User: The target is a ribosomal protein S18 acetylase RimI-like enzyme from Alphaproteobacteria, or possibly one domain of it, and the binder is a 77-residue helical minibinder.

Target sequence: MLRRAIIADIPRLKIIRSSVVENVLGDASRVLDAHYEWFVVNPGIFLWKEQSEIVAFSAADPRDGSIWALFVLPEFESRGIGSALLEASCNVLKAAGLSRAWLTTDPGTRAERFYRNAGWEVVGTKNDELLLERIF

Starting binder: SNEEFEKILGEIKELIEKAKATEDPEEARKLYQQAFAKDMELAEVADIKDPEQYAKLREIWDFFWEAYFEFMKAQQQ

Predicted starting complex, target first:
């Protein structure tokens, strides 16, 4: 089940991010709170529920065309959830008038393979990460 | 201001209602694009800590995104 996140969902979204992003030592939750609150409104965080539990979310930044977040709990991977969330975020960018989306990810990871399989292409590097792009 | 908030909110609702009523997919797509632009304008004047505005935001988000997601699903067929 796909829906738009509300403010009350933010604590759960943070738990999902922490569960997927290894070793986030010294995490400044107040800084992350401001980012989540902004994206809830601008223009939305999308989440996926399985059996009444939120298990994944994504968000795109229409100001610059980036995918700000895409996280799926490991036990829910390989079920098409990530692809559906990524497409919803890309549809937001398309509707905002953008001609492409971009993101960065660490090289040689499952995330890199996921994006390549979803039709994203490596177009360079940014801050020692791979820069990927999808043309609409 | 609350007046600007209410004006933009009404404009979004009208765009979504038109988009849902339009049979031409390209015209519907353009209307949804306009609604996204207005939603970004709404975000600039909205106060999510105001309980009345927040309740109206949640209502328009549900209305907008239910319609838009169903439209995009239909176009992929």

What does the site look like?

Model: It spans the target's strand residues Arg4 and Phe46, helical residues including Ile7, Val41, Asn91, Val92 and Ala95, and loop prolines Pro43 and Pro62. The binder faces it with its second and third helices. All structures and outcomes here are computed, and no effect on binding has been tested experimentally.

User: Let's compare each variant with the best design so far, the parent. What does Asp39Asn do, in the binder's second helix?

Model: It outperforms the start in silico by a wide margin and becomes the parent. Asp39 forms a salt bridge with the target's Arg4, whereas neutral Asn39 has no lasting contact. The binder shifts, and its Phe36, already against the target's Val92, now also reaches Pro43 and Pro62. Giving up the salt bridge may free the helices to settle better.

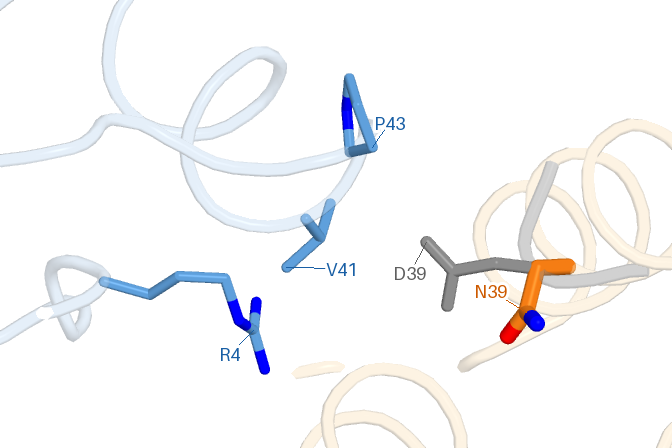
Asp39Asn near Arg4, Val41 and Pro43, with the old side chain gray, the new one orange and target residues blue. Throughout, dashed lines are the polar contacts of just the one model drawn; the description keeps to bonds found in a majority of the models.

User: What about Phe36Tyr/Tyr54Gln/Arg58Gln/Tyr68Phe?

Model: The calculation strongly disfavors it. Tyr36 loses the target's Pro62 and Val92, perhaps because its hydroxyl suits that nonpolar patch poorly. Gln54 gives up the packing and backbone hydrogen bond at the target's Ile7, and Gln58 loses hydrogen bonds to Arg4 and Ala5. Phe68 stays on Ala95. No single change can be blamed.

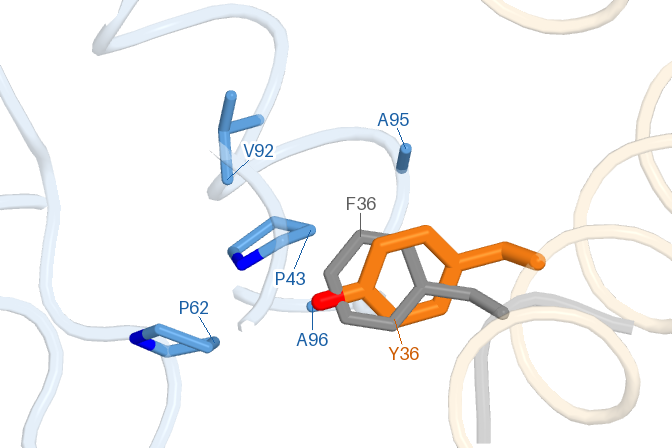
Phe36Tyr with the target's Pro43, Pro62, Val92, Ala95 and Ala96.

User: And Tyr68Phe alone?

Model: It performs about level with the parent in silico and is not kept. Either ring, on the third helix, rests against the target's Ala95, so the hydroxyl seems dispensable here.

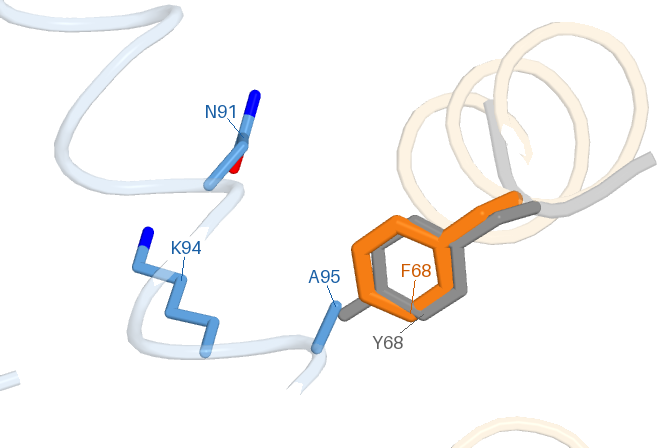
Tyr68Phe beside the target's Asn91, Lys94 and Ala95.

User: How does Ile48Phe/Arg58Gln/Asp62Phe/Trp65Ala fare?

Model: It underperforms badly in silico, with no reliable placement on the target. In the parent, loop residue Ile48 touches the target's Glu37, Arg58 and Asp62 engage Arg4, and Trp65 covers Pro43, Asn91, Val92 and Ala95. Removing Asp62's charge and nearly all of Trp65's bulk could both be costly.

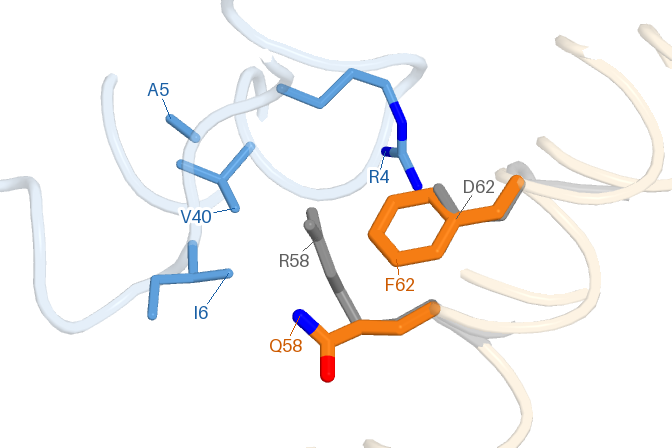
Arg58Gln and Asp62Phe laid onto the parent's pose, near the target's Arg4, Ala5, Ile6 and Val40.

User: What happens with Tyr32Phe/Phe36Gly/Ala43Ile/Arg58Glu?

Model: This variant is heavily disfavored by the calculation, and its position is uncertain. Tyr32 only grazes the target, but glycine removes Phe36's ring and tends to weaken a helix. Isoleucine adds bulk where Ala43 meets the target's Val41, and Glu58 reverses a charge near Arg4. Their effects cannot be separated.

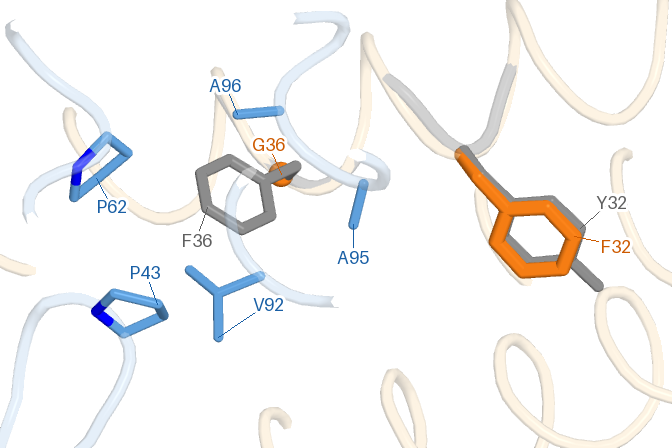
Phe36Gly and Tyr32Phe overlaid on the parent's pose, with the target's Pro43, Pro62, Val92, Ala95 and Ala96.

User: And Gln33Leu/Phe36Met/Ala43Tyr/Leu57Met?

Model: It falls far short of the parent in silico, without a dependable pose. The parent's Gln33 touches the target's Gly97, while Ala43 and Leu57 both meet Val41. Tyrosine may crowd that valine, and flexible methionine may replace Phe36's flat ring poorly.

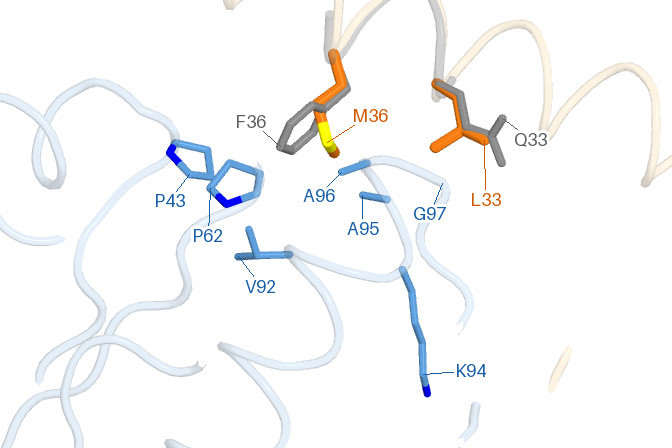
Phe36Met and Gln33Leu placed on the parent's pose, near the target's Pro43, Pro62, Val92 and Lys94 through Gly97.

User: What does Tyr54Trp/Arg58Gln/Trp61Leu/Trp65Leu do along the third helix?

Model: The calculation favors it, making it the new parent. Trp54 trades a hydrogen bond to the target's Ile7 backbone for packing on both Ile7 and Val41. Gln58 hydrogen-bonds to Arg4 without placing a like charge beside it. Leu61 loses a hydrogen bond to Val41 but packs on Arg4, Val41 and Pro43, and Leu65 turns toward Arg4 and Phe46. Charge relief and a closer fit are both plausible, but the credit belongs to the set.

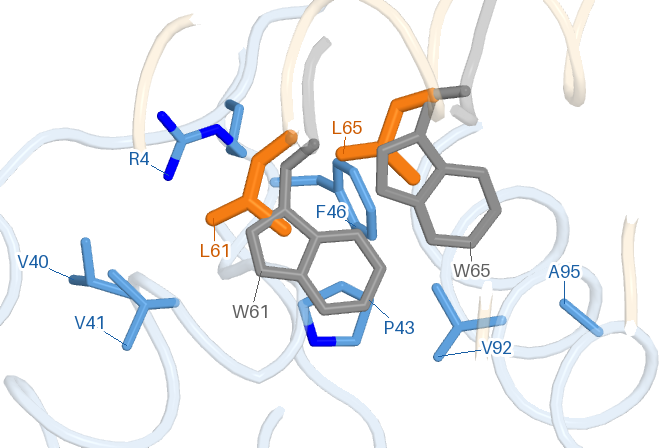
Trp65Leu and Trp61Leu among the target's Arg4, Val40, Val41, Pro43, Phe46, Val92 and Ala95.

User: How about Phe36Leu/Leu61Met/Tyr68Trp/Phe69Ile?

Model: In silico it underperforms greatly, and no trustworthy pose emerges. Each change reshapes a packing residue, including Tyr68 on the target's Asn91 and Ala95, and Phe69 on Phe46, Ala88 and Asn91. Staying hydrophobic is apparently not enough.

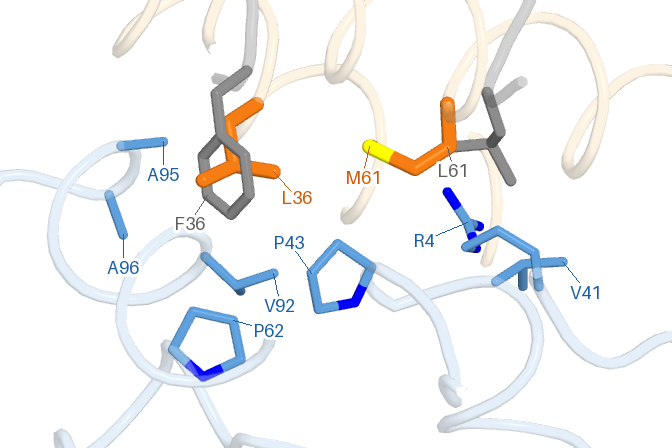
Phe36Leu and Leu61Met with target residues including Arg4, Val41, Pro43, Pro62 and Val92.

User: And just Phe36Leu/Tyr68Phe?

Model: That pair is sharply disfavored by the calculation. The binder shifts, and neither new residue holds a contact, so Phe36's packing and Tyr68's hydrogen bonds to the target's Asn91 and Ala95 backbone disappear. Tyr68Phe was neutral in an earlier parent, which casts suspicion on Leu36.

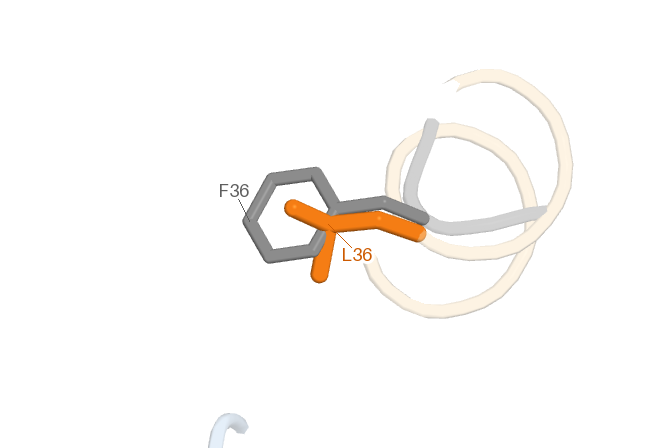
Phe36Leu with the old binder laid onto the new pose, where no target residue is near enough to draw.

User: What does Phe69Thr do?

Model: It substantially underperforms the parent in silico. Phe69 spans the target's Phe46, Ala88 and Asn91, while Thr69 keeps hold of none. A short, polar side chain probably cannot cover that surface.

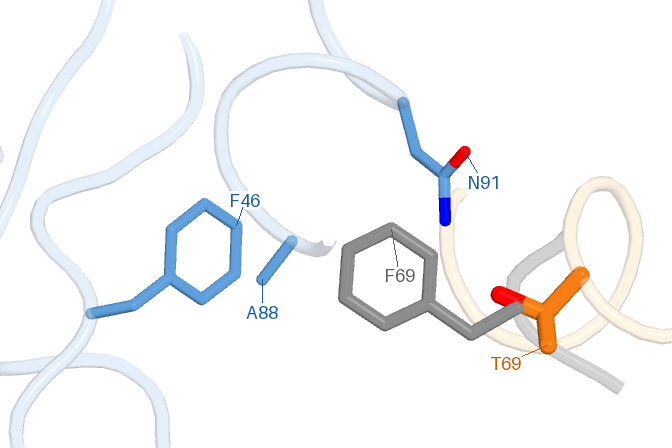
Phe69Thr facing the target's Phe46, Ala88 and Asn91.

User: And Phe36Leu by itself?

Model: The calculation disfavors it by a large margin. Phe36 packs on the target's Pro43, Pro62, Val92, Ala95 and Ala96, but Leu36 has no persistent contact and the binder sits differently. This isolates position 36 and suggests that its broad ring anchors the pose.

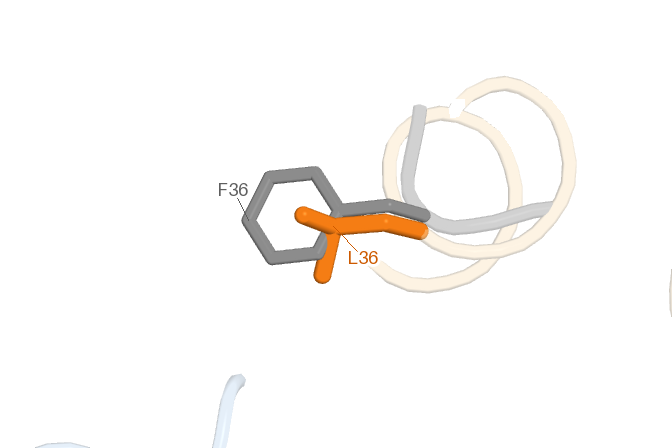
Phe36Leu with the old binder superimposed on the new pose and no target residue within drawing range.

User: What about Phe36Leu/Leu57Lys/Leu61Ile/Phe64Val?

Model: It also underperforms severely in silico. The binder adopts another pose, with Leu36 on the target's Trp102 and Ile61 on Asp64 and Leu98. Lys57 loses the Val41 contact, and Val64 loses a faint one with Ala95. The new contacts apparently do not make up for the old.

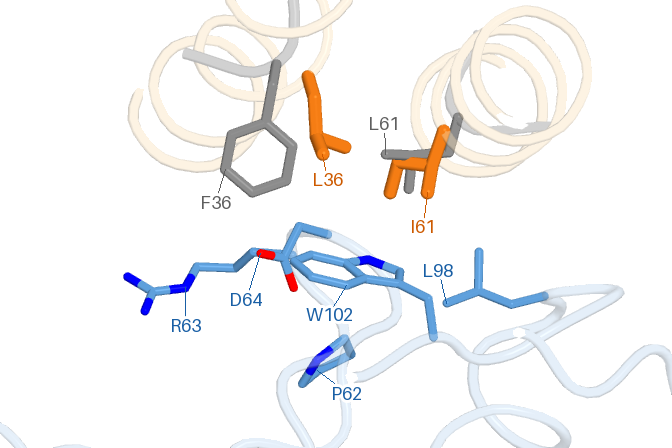
Leu61Ile and Phe36Leu, with the old binder laid onto the new pose, near the target's Pro62, Arg63, Asp64, Leu98 and Trp102.

User: How does Tyr68Asp fare?

Model: It is strongly disfavored by the calculation, leaving the binder's placement unresolved. Tyr68 both packs on and hydrogen-bonds to the target's Asn91 and Ala95. Since phenylalanine was tolerated earlier, the likely problem is replacing a ring with a short, charged group.

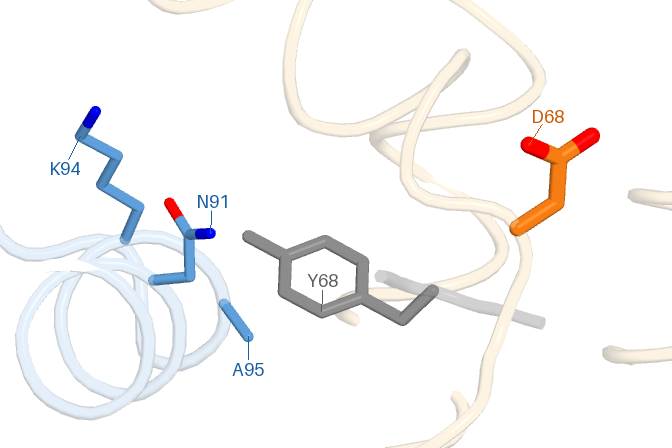
Tyr68Asp overlaid on the parent's pose, beside the target's Asn91, Lys94 and Ala95.

User: And Glu26Asp/Gln58Arg/Tyr68Phe/Phe69Thr?

Model: This variant trails far behind in silico. Position 26 stays out of contact, Arg58 returns a positive charge to the target's Arg4 region, and Phe68 keeps its packing without the hydrogen bonds. Thr69 hydrogen-bonds to Asn91 but leaves Phe46 and Ala88. Phe69Thr is costly alone and could account for much of this.

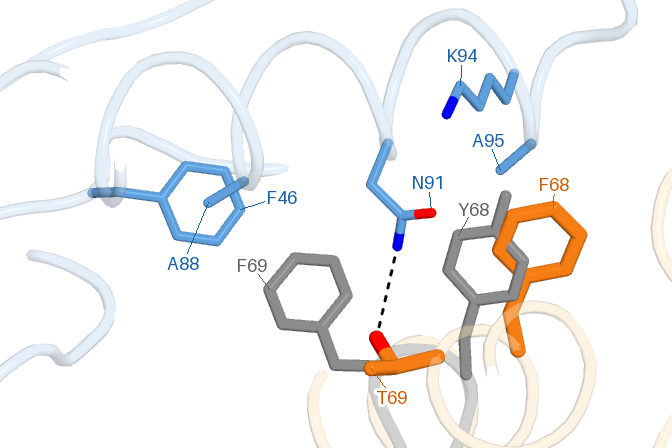
Tyr68Phe and Phe69Thr with the target's Phe46, Ala88, Asn91, Lys94 and Ala95.

User: What does Trp54Tyr/Phe69Met do?

Model: The calculation rates it about equal to the parent, which stays. Tyr54 loses the target's Val41 but regains the Ile7 backbone hydrogen bond, and Met69 packs only on Asn91. A long nonpolar side chain may suffice at 69 where threonine does not, though the two changes could offset each other.

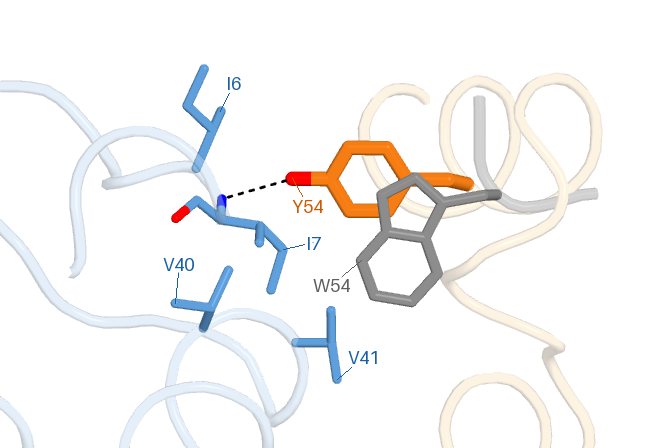
Trp54Tyr near the target's Ile6, Ile7, Val40 and Val41.

User: What about Gln58Leu?

Model: In silico it underperforms drastically, with no credible pose. Gln58 hydrogen-bonds to the target's Arg4, and leucine's side chain cannot. Arginine also hydrogen-bonds there in earlier parents, so the position seems to need a polar group.

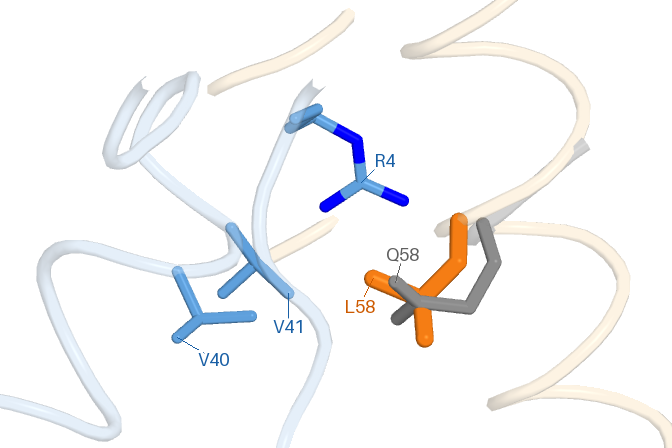
Gln58Leu placed on the parent's pose, near the target's Arg4, Val40 and Val41.

User: And Glu26Asp/Met72Glu?

Model: It outperforms the parent in silico and replaces it. Position 26 has no regular target contact before or after, and Glu72 packs on the target's Asn91 as Met72 does. The binder's Phe64 gains Ala95, and Leu65 moves from Arg4 to Pro43. The acid might suit the target's nearby Lys94, but no salt bridge appears, and the contacts do not clearly explain the gain.

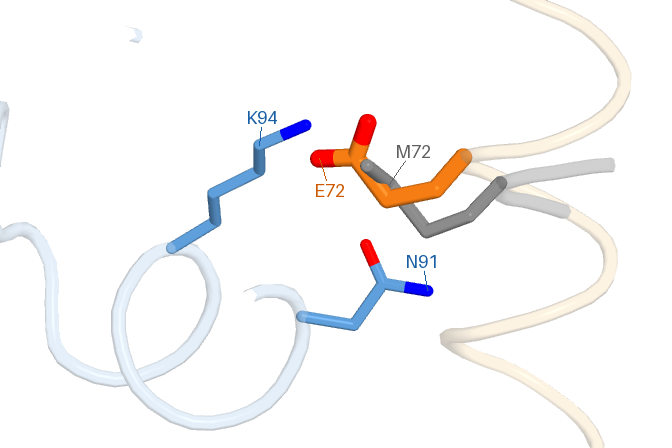
Met72Glu beside the target's Asn91 and Lys94.

User: How does Ala43Arg/Trp54Tyr/Leu61Glu/Glu72Gln do?

Model: The calculation heavily disfavors it and cannot place it with confidence. Ala43 and Leu61 both pack on the target's Val41, so charges there may be hard to bury. The changes facing Ile7 and Asn91 are chemically milder, but none is isolated.

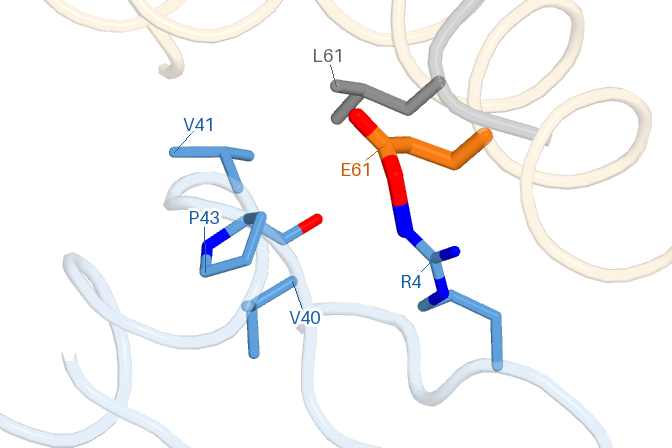
Leu61Glu with the target's Arg4, Val40, Val41 and Pro43.

User: And Phe36Tyr/Asp62Glu/Tyr68Ile/Glu72Trp?

Model: It underperforms by a wide margin in silico, and the pose is unreliable. It adds a hydroxyl to Phe36, lengthens the acid paired with the target's Arg4, removes the ring lying on Ala95 and adds bulk beside Asn91. Any of these could contribute.

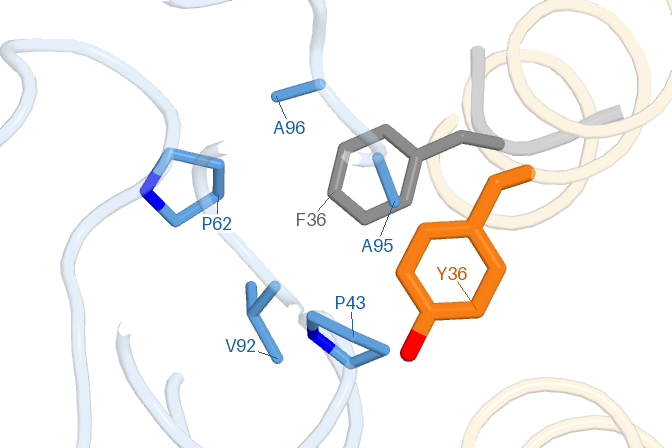
Phe36Tyr laid onto the parent's pose, among the target's Pro43, Pro62, Val92, Ala95 and Ala96.

User: Which design is best overall?

Model: The one carrying Glu26Asp/Asp39Asn/Tyr54Trp/Arg58Gln/Trp61Leu/Trp65Leu/Met72Glu. It far outperforms the start in silico, and its interface is predicted with confidence.

Final binder: SNEEFEKILGEIKELIEKAKATEDPDEARKLYQQAFAKNMELAEVADIKDPEQWAKLQEILDFFLEAYFEFEKAQQQ

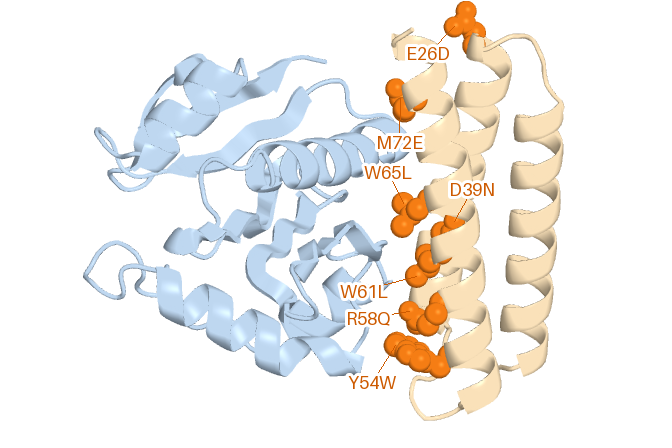
The final complex, with the target pale blue, the binder pale orange and side chains that differ from the start as orange spheres.

User: So what does this target want from a binder?

Model: The predictions favor a largely nonpolar face with a few polar partners. Phenylalanine at binder position 36 fills the target patch formed by Pro43, Pro62, Val92, Ala95 and Ala96, and every variant replacing it does much worse. Position 68 suits tyrosine or phenylalanine against the target's Ala95, and 69 suits phenylalanine, or possibly methionine, by Asn91.

An aromatic residue at 54 covers the target's Ile7, while the binder's Ala43, Leu57, Leu61 and Leu65 pack across Val41, Pro43 and Phe46, although these positions are only varied in groups. The target's Arg4 pairs with the binder's Gln58 and Asp62, and asparagine is favored over aspartate at 39, so a salt bridge is not automatically a benefit.

The clearest things to avoid, each disfavored by the calculation on its own, are leucine at 36 or 58, aspartate at 68 and threonine at 69. With less certainty, the predictions also argue against bulk at 43 and charges facing the target's Val41.